# Design review: a helical minibinder against an AraC family regulator

A tyrosine flanked by acidic and basic side chains marked this site on the target, an AraC family transcriptional regulator from Xanthobacteraceae. The sequence used may represent a single domain of the protein.

Target sequence: MTAKKQHDDKKVKLAQEWIENNFSSNFLLEELADKLGLSLRSLRRRFKEATGETPMQYLQDVRLETAKQLLTSDVLSIDQVGYRVGYDDRSYFSRLFKQRTKLSPGEFRKAAMKNEQGA

Starting binder, 63 residues: SEEEEQKAREALIQAADAVESAKRQVERVLRSDLSPEEKRRRIRFHLRKLRDQLYSIIDELED

Predicted structure:
Amino acid sequence: MTAKKQHDDKKVKLAQEWIENNFSSNFLLEELADKLGLSLRSLRRRFKEATGETPMQYLQDVRLETAKQLLTSDVLSIDQVGYRVGYDDRSYFSRLFKQRTKLSPGEFRKAAMKNEQGA
Amino acid sequence: SEEEEQKAREALIQAADAVESAKRQVERVLRSDLSPEEKRRRIRFHLRKLRDQLYSIIDELED
Repeated sequence: MTAKKQHDDKKVKLAQEWIENNFSSNFLLEELADKLGLSLRSLRRRFKEATGETPMQYLQDVRLETAKQLLTSDVLSIDQVGYRVGYDDRSYFSRLFKQRTKLSPGEFRKAAMKNEQGA
Repeated sequence: SEEEEQKAREALIQAADAVESAKRQVERVLRSDLSPEEKRRRIRFHLRKLRDQLYSIIDELED
């Protein structure tokens, strides 16, 4: 992620920070909006205006980047990685990961371990 | 355009995946031994999560 807080919307900055600190939990965006004194519609609009992406996209970015880090070793299973980063559905996690990275979580792990070994 | 068509196809895939996930979660709740009140509460949660995912897809298609 680039300079994600290079904007002037203070409530959106707080939303970004909250997401970064709570990405592994199972929450509703309306709960986050309530914490910030915003309607869900205002959060969605202002977040996209400030950052260029939706709050859900931002959450998914944080989750999947963290999943990539965990996948560089085989300490956790693929299911455990998905669960650790906040996905409660293994099939959904795997399909989203592949859509974003072009590799399944298993394929990503294999490629990452090969590169780490210098192969 | 090819770009617009590709965006629409991606949105459809994302929506289908979100719906299937919500369906699996709701089915799991319905099969559980939870009280009817607790089942309704958990189903509402999963449907609202689906709503959040769908809103994101819709917002991506706007501009």

All structures and binding effects described here were computational predictions rather than measurements.

The binder's first helix lay against that tyrosine, target Tyr92, and its neighbours Asp88, Asp89 and Arg95. The second helix ran from the target's Asn26 to Glu30 stretch, past Leu40 and Arg44, to Lys48, Thr54 and Met56. Each design was made by mutating the best binder so far, called the template.

## The middle of the second helix and the surrounding salt bridges

The first design carried Gln53Leu, replacing a glutamine that hydrogen-bonded to target Tyr92. Here the mutation kept predicted binding about steady, and the starting binder remained the template. The leucine rested against target Met56, so a hydrophobic contact may have compensated for the lost hydrogen bond.

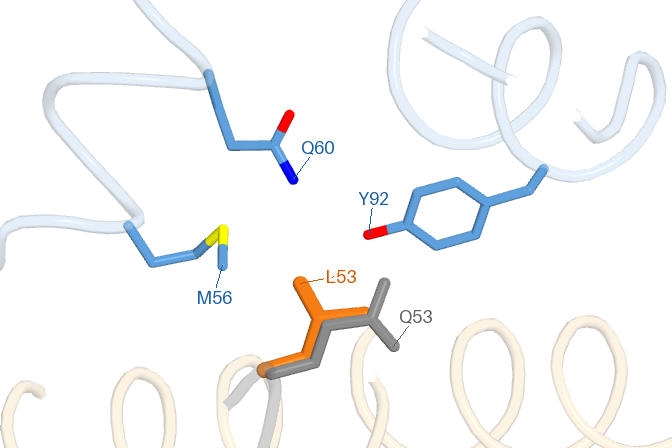
Gln53Leu beside target Met56, Gln60 and Tyr92, with the old side chain in gray, the new one in orange and target residues in blue. Each close-up shows one of several predicted models, with close polar atoms joined by dashes; only those that persist from model to model count as bonds in the text.

Asp33Gly, in a loop with no stable target contact, was paired with Ser56Asp, where the serine hydrogen-bonded to target Thr54 and lay against Thr54 and Met56. Under this variant, interaction with the target was predicted to be disfavoured. The new aspartate kept those contacts and a few others formed, but binder Gln25, Arg48 and Asp52 each lost a polar link. Either a looser loop or the added interface charge could have shifted the helices.

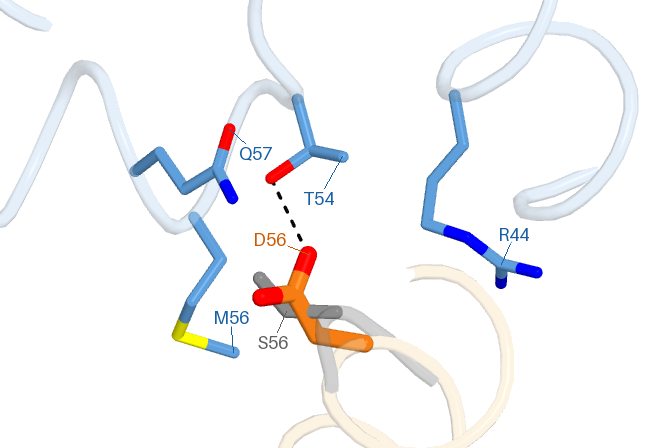
Ser56Asp with target Arg44, Thr54, Met56 and Gln57.

Asp17Lys and Arg48Asp reversed two binder charges. Asp17 had leaned on target Tyr92 and formed a salt bridge with Arg95, while Arg48 had covered target Leu28 and paired with Glu30. Following these mutations, the binder was expected to bind far more weakly, and it could not be placed reliably on the target. Both reversals would bring like charges together, a plausible cause, though their effects were not separated.

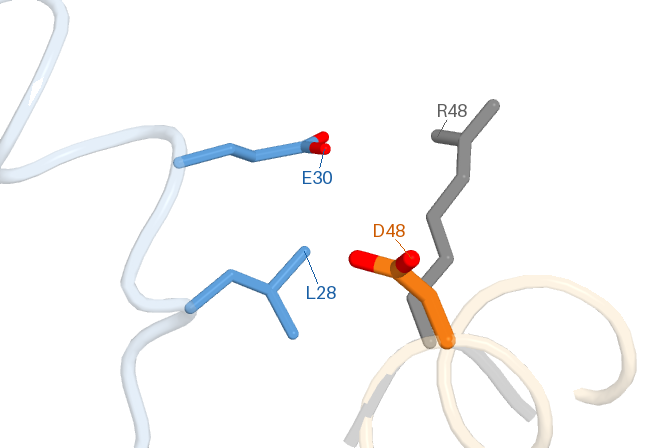
Arg48Asp, with the variant overlaid on the template's pose, near target Leu28 and Glu30.

Gln53Met came with Asp59Tyr. The glutamine had bonded to target Tyr92, and the aspartate had made a salt bridge with target Arg44 and a backbone hydrogen bond to target Lys48. Here the pair lowered predicted binding sharply. The methionine touched target Tyr92 and the tyrosine lay on target Lys48 and Thr54, while binder Ser21 lost its hydrogen bond to target Asp89. The new packing apparently could not replace the polar links.

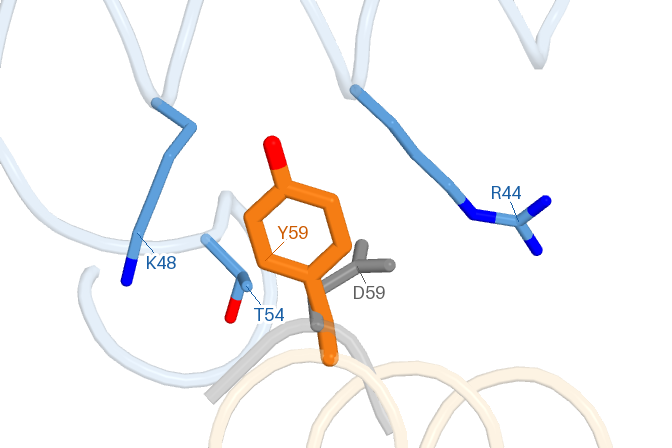
Asp59Tyr among target Arg44, Lys48 and Thr54.

Arg51His changed an arginine that formed a salt bridge with target Glu30. Under this variant, the modelled interaction was strongly disfavoured. The histidine only grazed target Arg44, which switched its salt bridge from binder Asp59 to Asp52, while Asp59 paired with target Lys48. Being shorter and mostly neutral, histidine probably could not stand in for arginine opposite the glutamate.

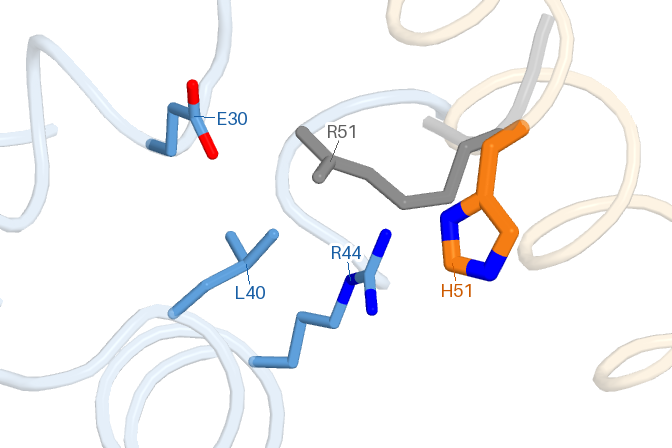
Arg51His with target Glu30, Leu40 and Arg44.

## The target's acidic loop and the surface around Arg44

Arg28Lys altered a first-helix residue that only brushed target Asp88. Following this mutation, the binder was predicted to bind about as strongly as before, and the template was unchanged. The lysine made no lasting contact, and binder Gln25 lost a hydrogen bond to target Asp88, suggesting that these edge contacts contributed little.

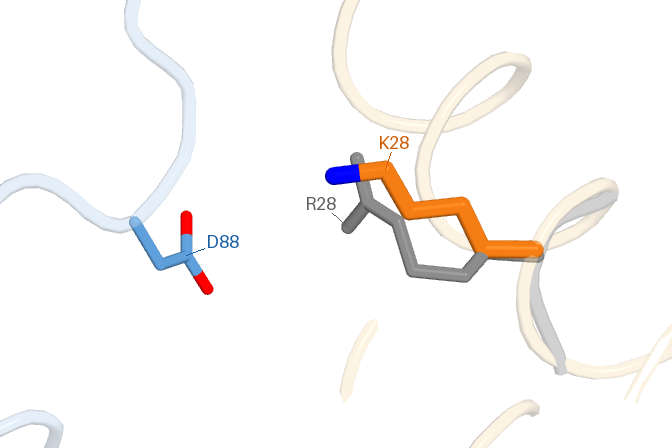
Arg28Lys near target Asp88.

Tyr55Leu replaced an aromatic ring that lay across target Leu40 and Arg44. Here the mutation raised predicted binding, and this design became the template. The leucine retained only the Arg44 contact, so the contacts alone did not explain the gain. A compact hydrophobic group may simply have fitted more easily against the arginine's aliphatic stem.

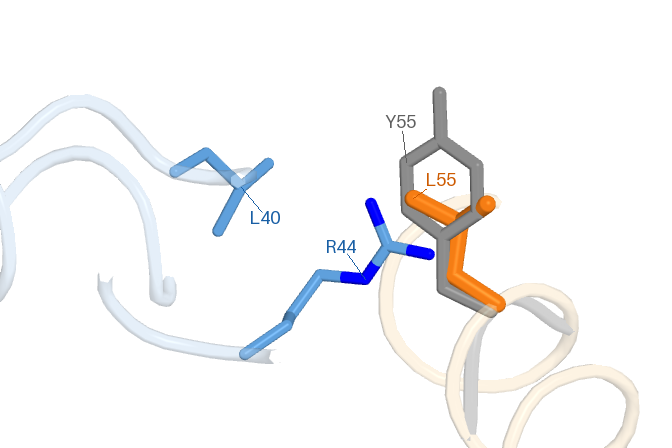
Tyr55Leu beside target Leu40 and Arg44.

Leu55Ser then put a small polar residue in place of the leucine resting on target Arg44. Under this variant, the computed interaction was heavily disfavoured. The serine scarcely reached Arg44, and binder Asp59 lost its backbone hydrogen bond to target Lys48. The position seemed to need some nonpolar bulk, though not as much as a tyrosine ring.

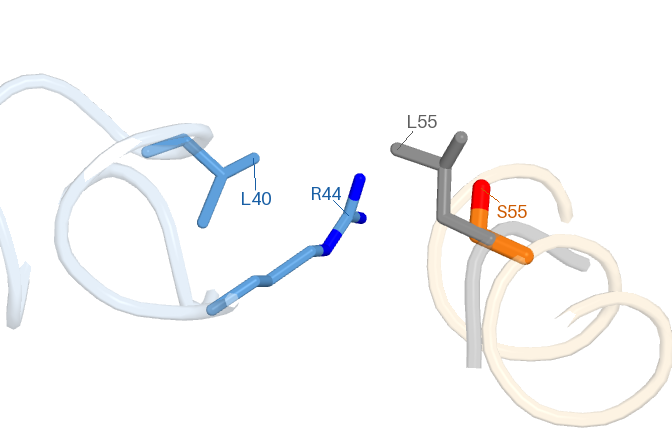
Leu55Ser beside target Leu40 and Arg44.

Ile13Val and Arg24Gln both fell in the first helix, where the isoleucine skimmed target Arg95 and the arginine formed a salt bridge with target Asp89. Following these mutations, the binder was predicted to bind much more weakly. The valine had no stable contact, and the glutamine made only glancing contact with Asp89. Loss of the charge pair was the likelier cause, although neither mutation was tested alone.

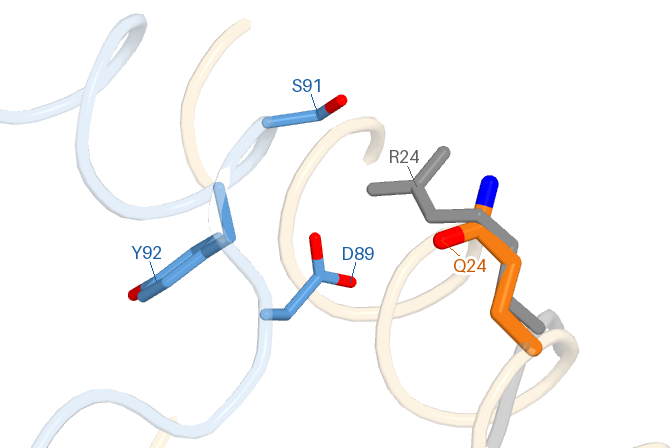
Arg24Gln with target Asp89, Ser91 and Tyr92.

Asp17Gln was combined with Leu55Met, changing the aspartate that paired with target Arg95 and the leucine on target Arg44. Here the mutations lowered modelled binding substantially. The glutamine still lay against target Tyr92 and Arg95, the methionine still met Arg44, and binder Gln14 gained contact with target Gln99. The missing salt bridge offered the simplest explanation, but methionine's flexibility may also have had a cost.

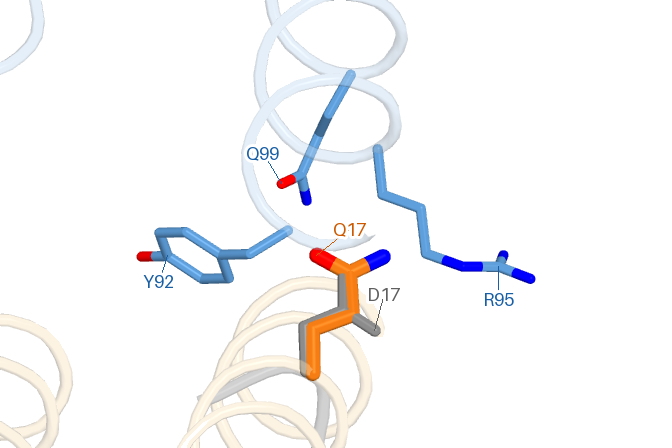
Asp17Gln with target Tyr92, Arg95 and Gln99.

## The target surface from Asn26 across to Arg44

Lys49Val replaced a lysine that, in this template, hydrogen-bonded to target Asn26 and formed a salt bridge with target Asp88. Under this variant, interaction was predicted to be strongly disfavoured. The valine made neither link and only lightly touched target Leu28. It presumably lacked the reach and charge for this spot, and its branched side chain is also less suited to a helix.

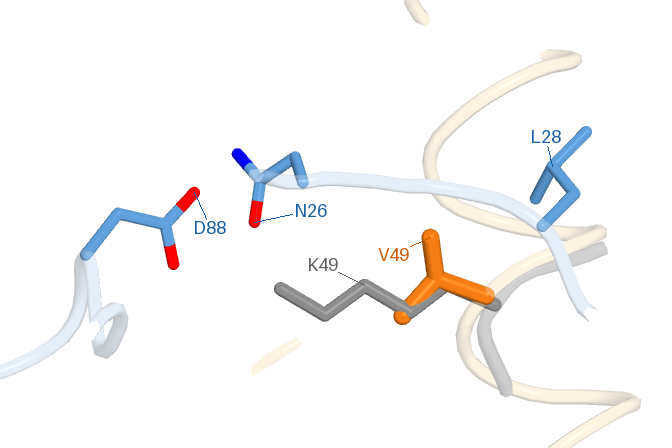
Lys49Val with target Asn26, Leu28 and Asp88.

Asp52Leu was accompanied by Leu55Tyr. The aspartate had sat against target Leu29 and hydrogen-bonded to its backbone, while the leucine had rested on target Arg44. Following these mutations, the binder was expected to bind far more weakly, and no dependable binding arrangement emerged. Restoring tyrosine undid an earlier gain, but the starting binder had docked with it. Suspicion therefore fell on binder Leu52, whose side chain cannot accept a hydrogen bond.

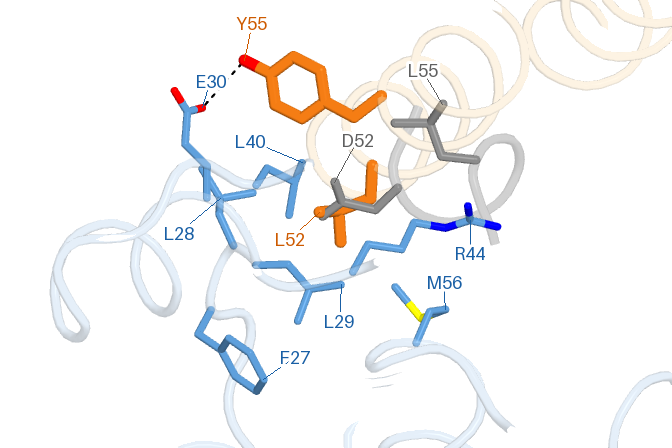
Asp52Leu and Leu55Tyr with target Phe27, Leu28, Leu29, Glu30, Leu40, Arg44 and Met56.

Asp59Trp exchanged the aspartate linked to target Arg44 and Lys48 for a large aromatic residue. Here the mutation lowered predicted binding. The tryptophan spread over target Leu40, Arg41 and Arg44, but binder Leu55 lost its contact with Arg44, and binder Asp52 moved its hydrogen bond from the backbone of target Leu29 to that of Glu30. As in the design containing Asp59Tyr, aromatic packing seemed a poor substitute for an acid facing this basic patch.

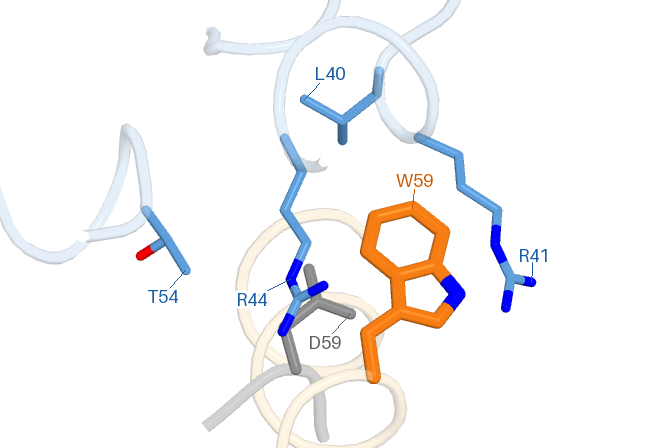
Asp59Trp with target Leu40, Arg41, Arg44 and Thr54.

Arg48Lys and Asp52Glu preserved both charges. The arginine had contacted target Leu28 and paired with Glu30, and the aspartate had bonded to the backbone of target Leu29. Under this variant, the computed interaction was favoured, and both mutations joined Leu55 in the template. The lysine kept the arginine's contacts and also lay along target Glu30. The glutamate hydrogen-bonded to the backbones of target Leu29 and Glu30 and nestled among target Leu28, Leu29 and Leu40. Binder Phe45 and Gln53 gained contacts with target Phe27 and Met56, respectively. Glutamate's longer reach may have outweighed its closeness to the like charge of Glu30, but the gain could be credited only to the pair.

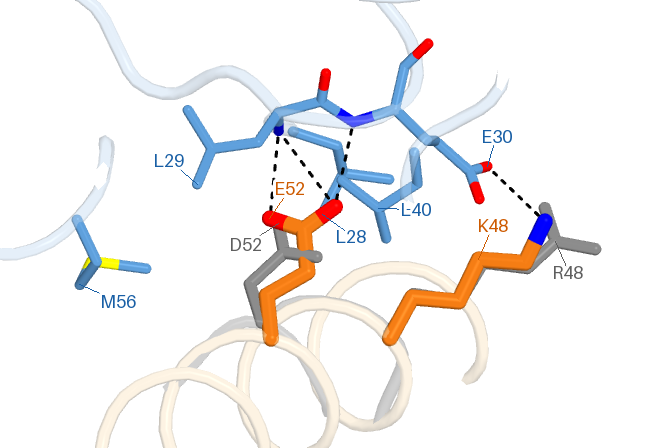
Asp52Glu and Arg48Lys with target Leu28, Leu29, Glu30, Leu40 and Met56.

## The rim around target Gln57 and Asp88

Gln53Leu returned alongside Glu60Gln. The glutamine had touched target Met56 and bonded to Tyr92, and the glutamate had lain against target Gln57 and hydrogen-bonded to it. Following these mutations, the binder was predicted to bind about as strongly as before, so neither was carried forward. The leucine contacted both Met56 and Tyr92, again trading a hydrogen bond for packing. Binder Gln60 preserved the Gln57 contacts, which apparently needed no charge.

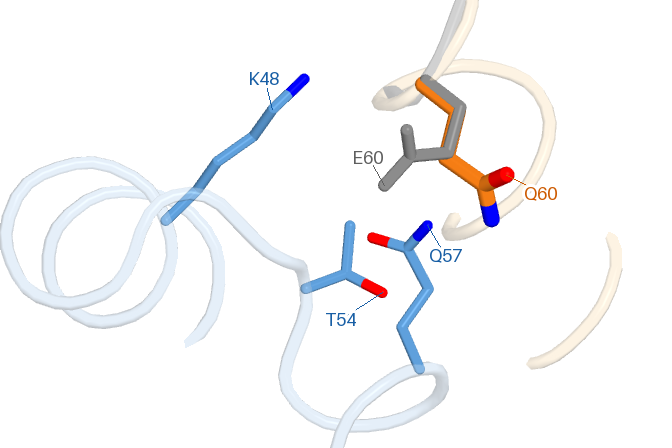
Glu60Gln with target Lys48, Thr54 and Gln57.

Gln25Met was also paired with Glu60Gln, changing residues that hydrogen-bonded to the backbone of target Asp88 and to target Gln57, respectively. Here the mutations kept modelled binding roughly steady, and the template stayed. The methionine lay over target Asp88 and Asp89, and binder Gln60 again held target Gln57. Binder Arg28 took up a hydrogen bond to the Asp88 backbone, possibly making up for the one removed.

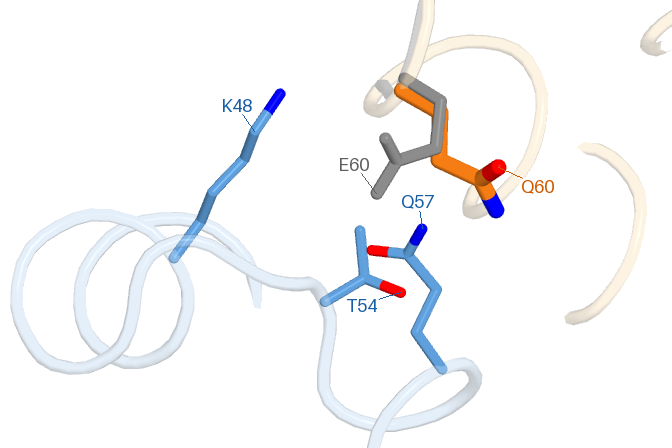
Glu60Gln, in the design that also carried Gln25Met, near target Lys48, Thr54 and Gln57.

## The interface as a whole

The best design carried Arg48Lys, Asp52Glu and Tyr55Leu. It was predicted to bind far better than the starting binder, and its interface was modelled with confidence.

Final binder: SEEEEQKAREALIQAADAVESAKRQVERVLRSDLSPEEKRRRIRFHLKKLREQLLSIIDELED

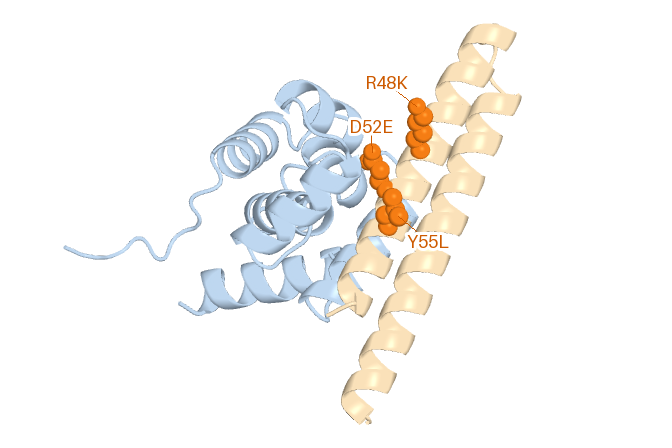
The whole final complex, with the target in pale blue, the binder in pale orange and the side chains changed by Arg48Lys, Asp52Glu and Tyr55Leu as orange spheres.

The predictions favoured a binder that matched the target's charges: acids at binder positions 17 and 59 facing target Arg95 and Arg44, and bases at 24 facing target Asp89 and at 48 and 51 facing target Glu30. Single mutations supported this at 51 and 59, whereas the evidence at 17, 24 and 48 came from paired changes. Lysine was also strongly preferred to valine at binder position 49, although it was not among the final model's contacts.

In the second helix, the predictions favoured leucine at 55 against target Arg44, and an acid at 52 able to reach the backbone of target Leu29 and Glu30, best supplied by glutamate together with lysine at 48. Binder positions 25, 28, 53 and 60 accepted some substitutions with no clear gain or loss. The predictions argued against reversing or neutralising the main salt bridges, placing aromatics at 59, shrinking 55 to serine, or making 52 hydrophobic.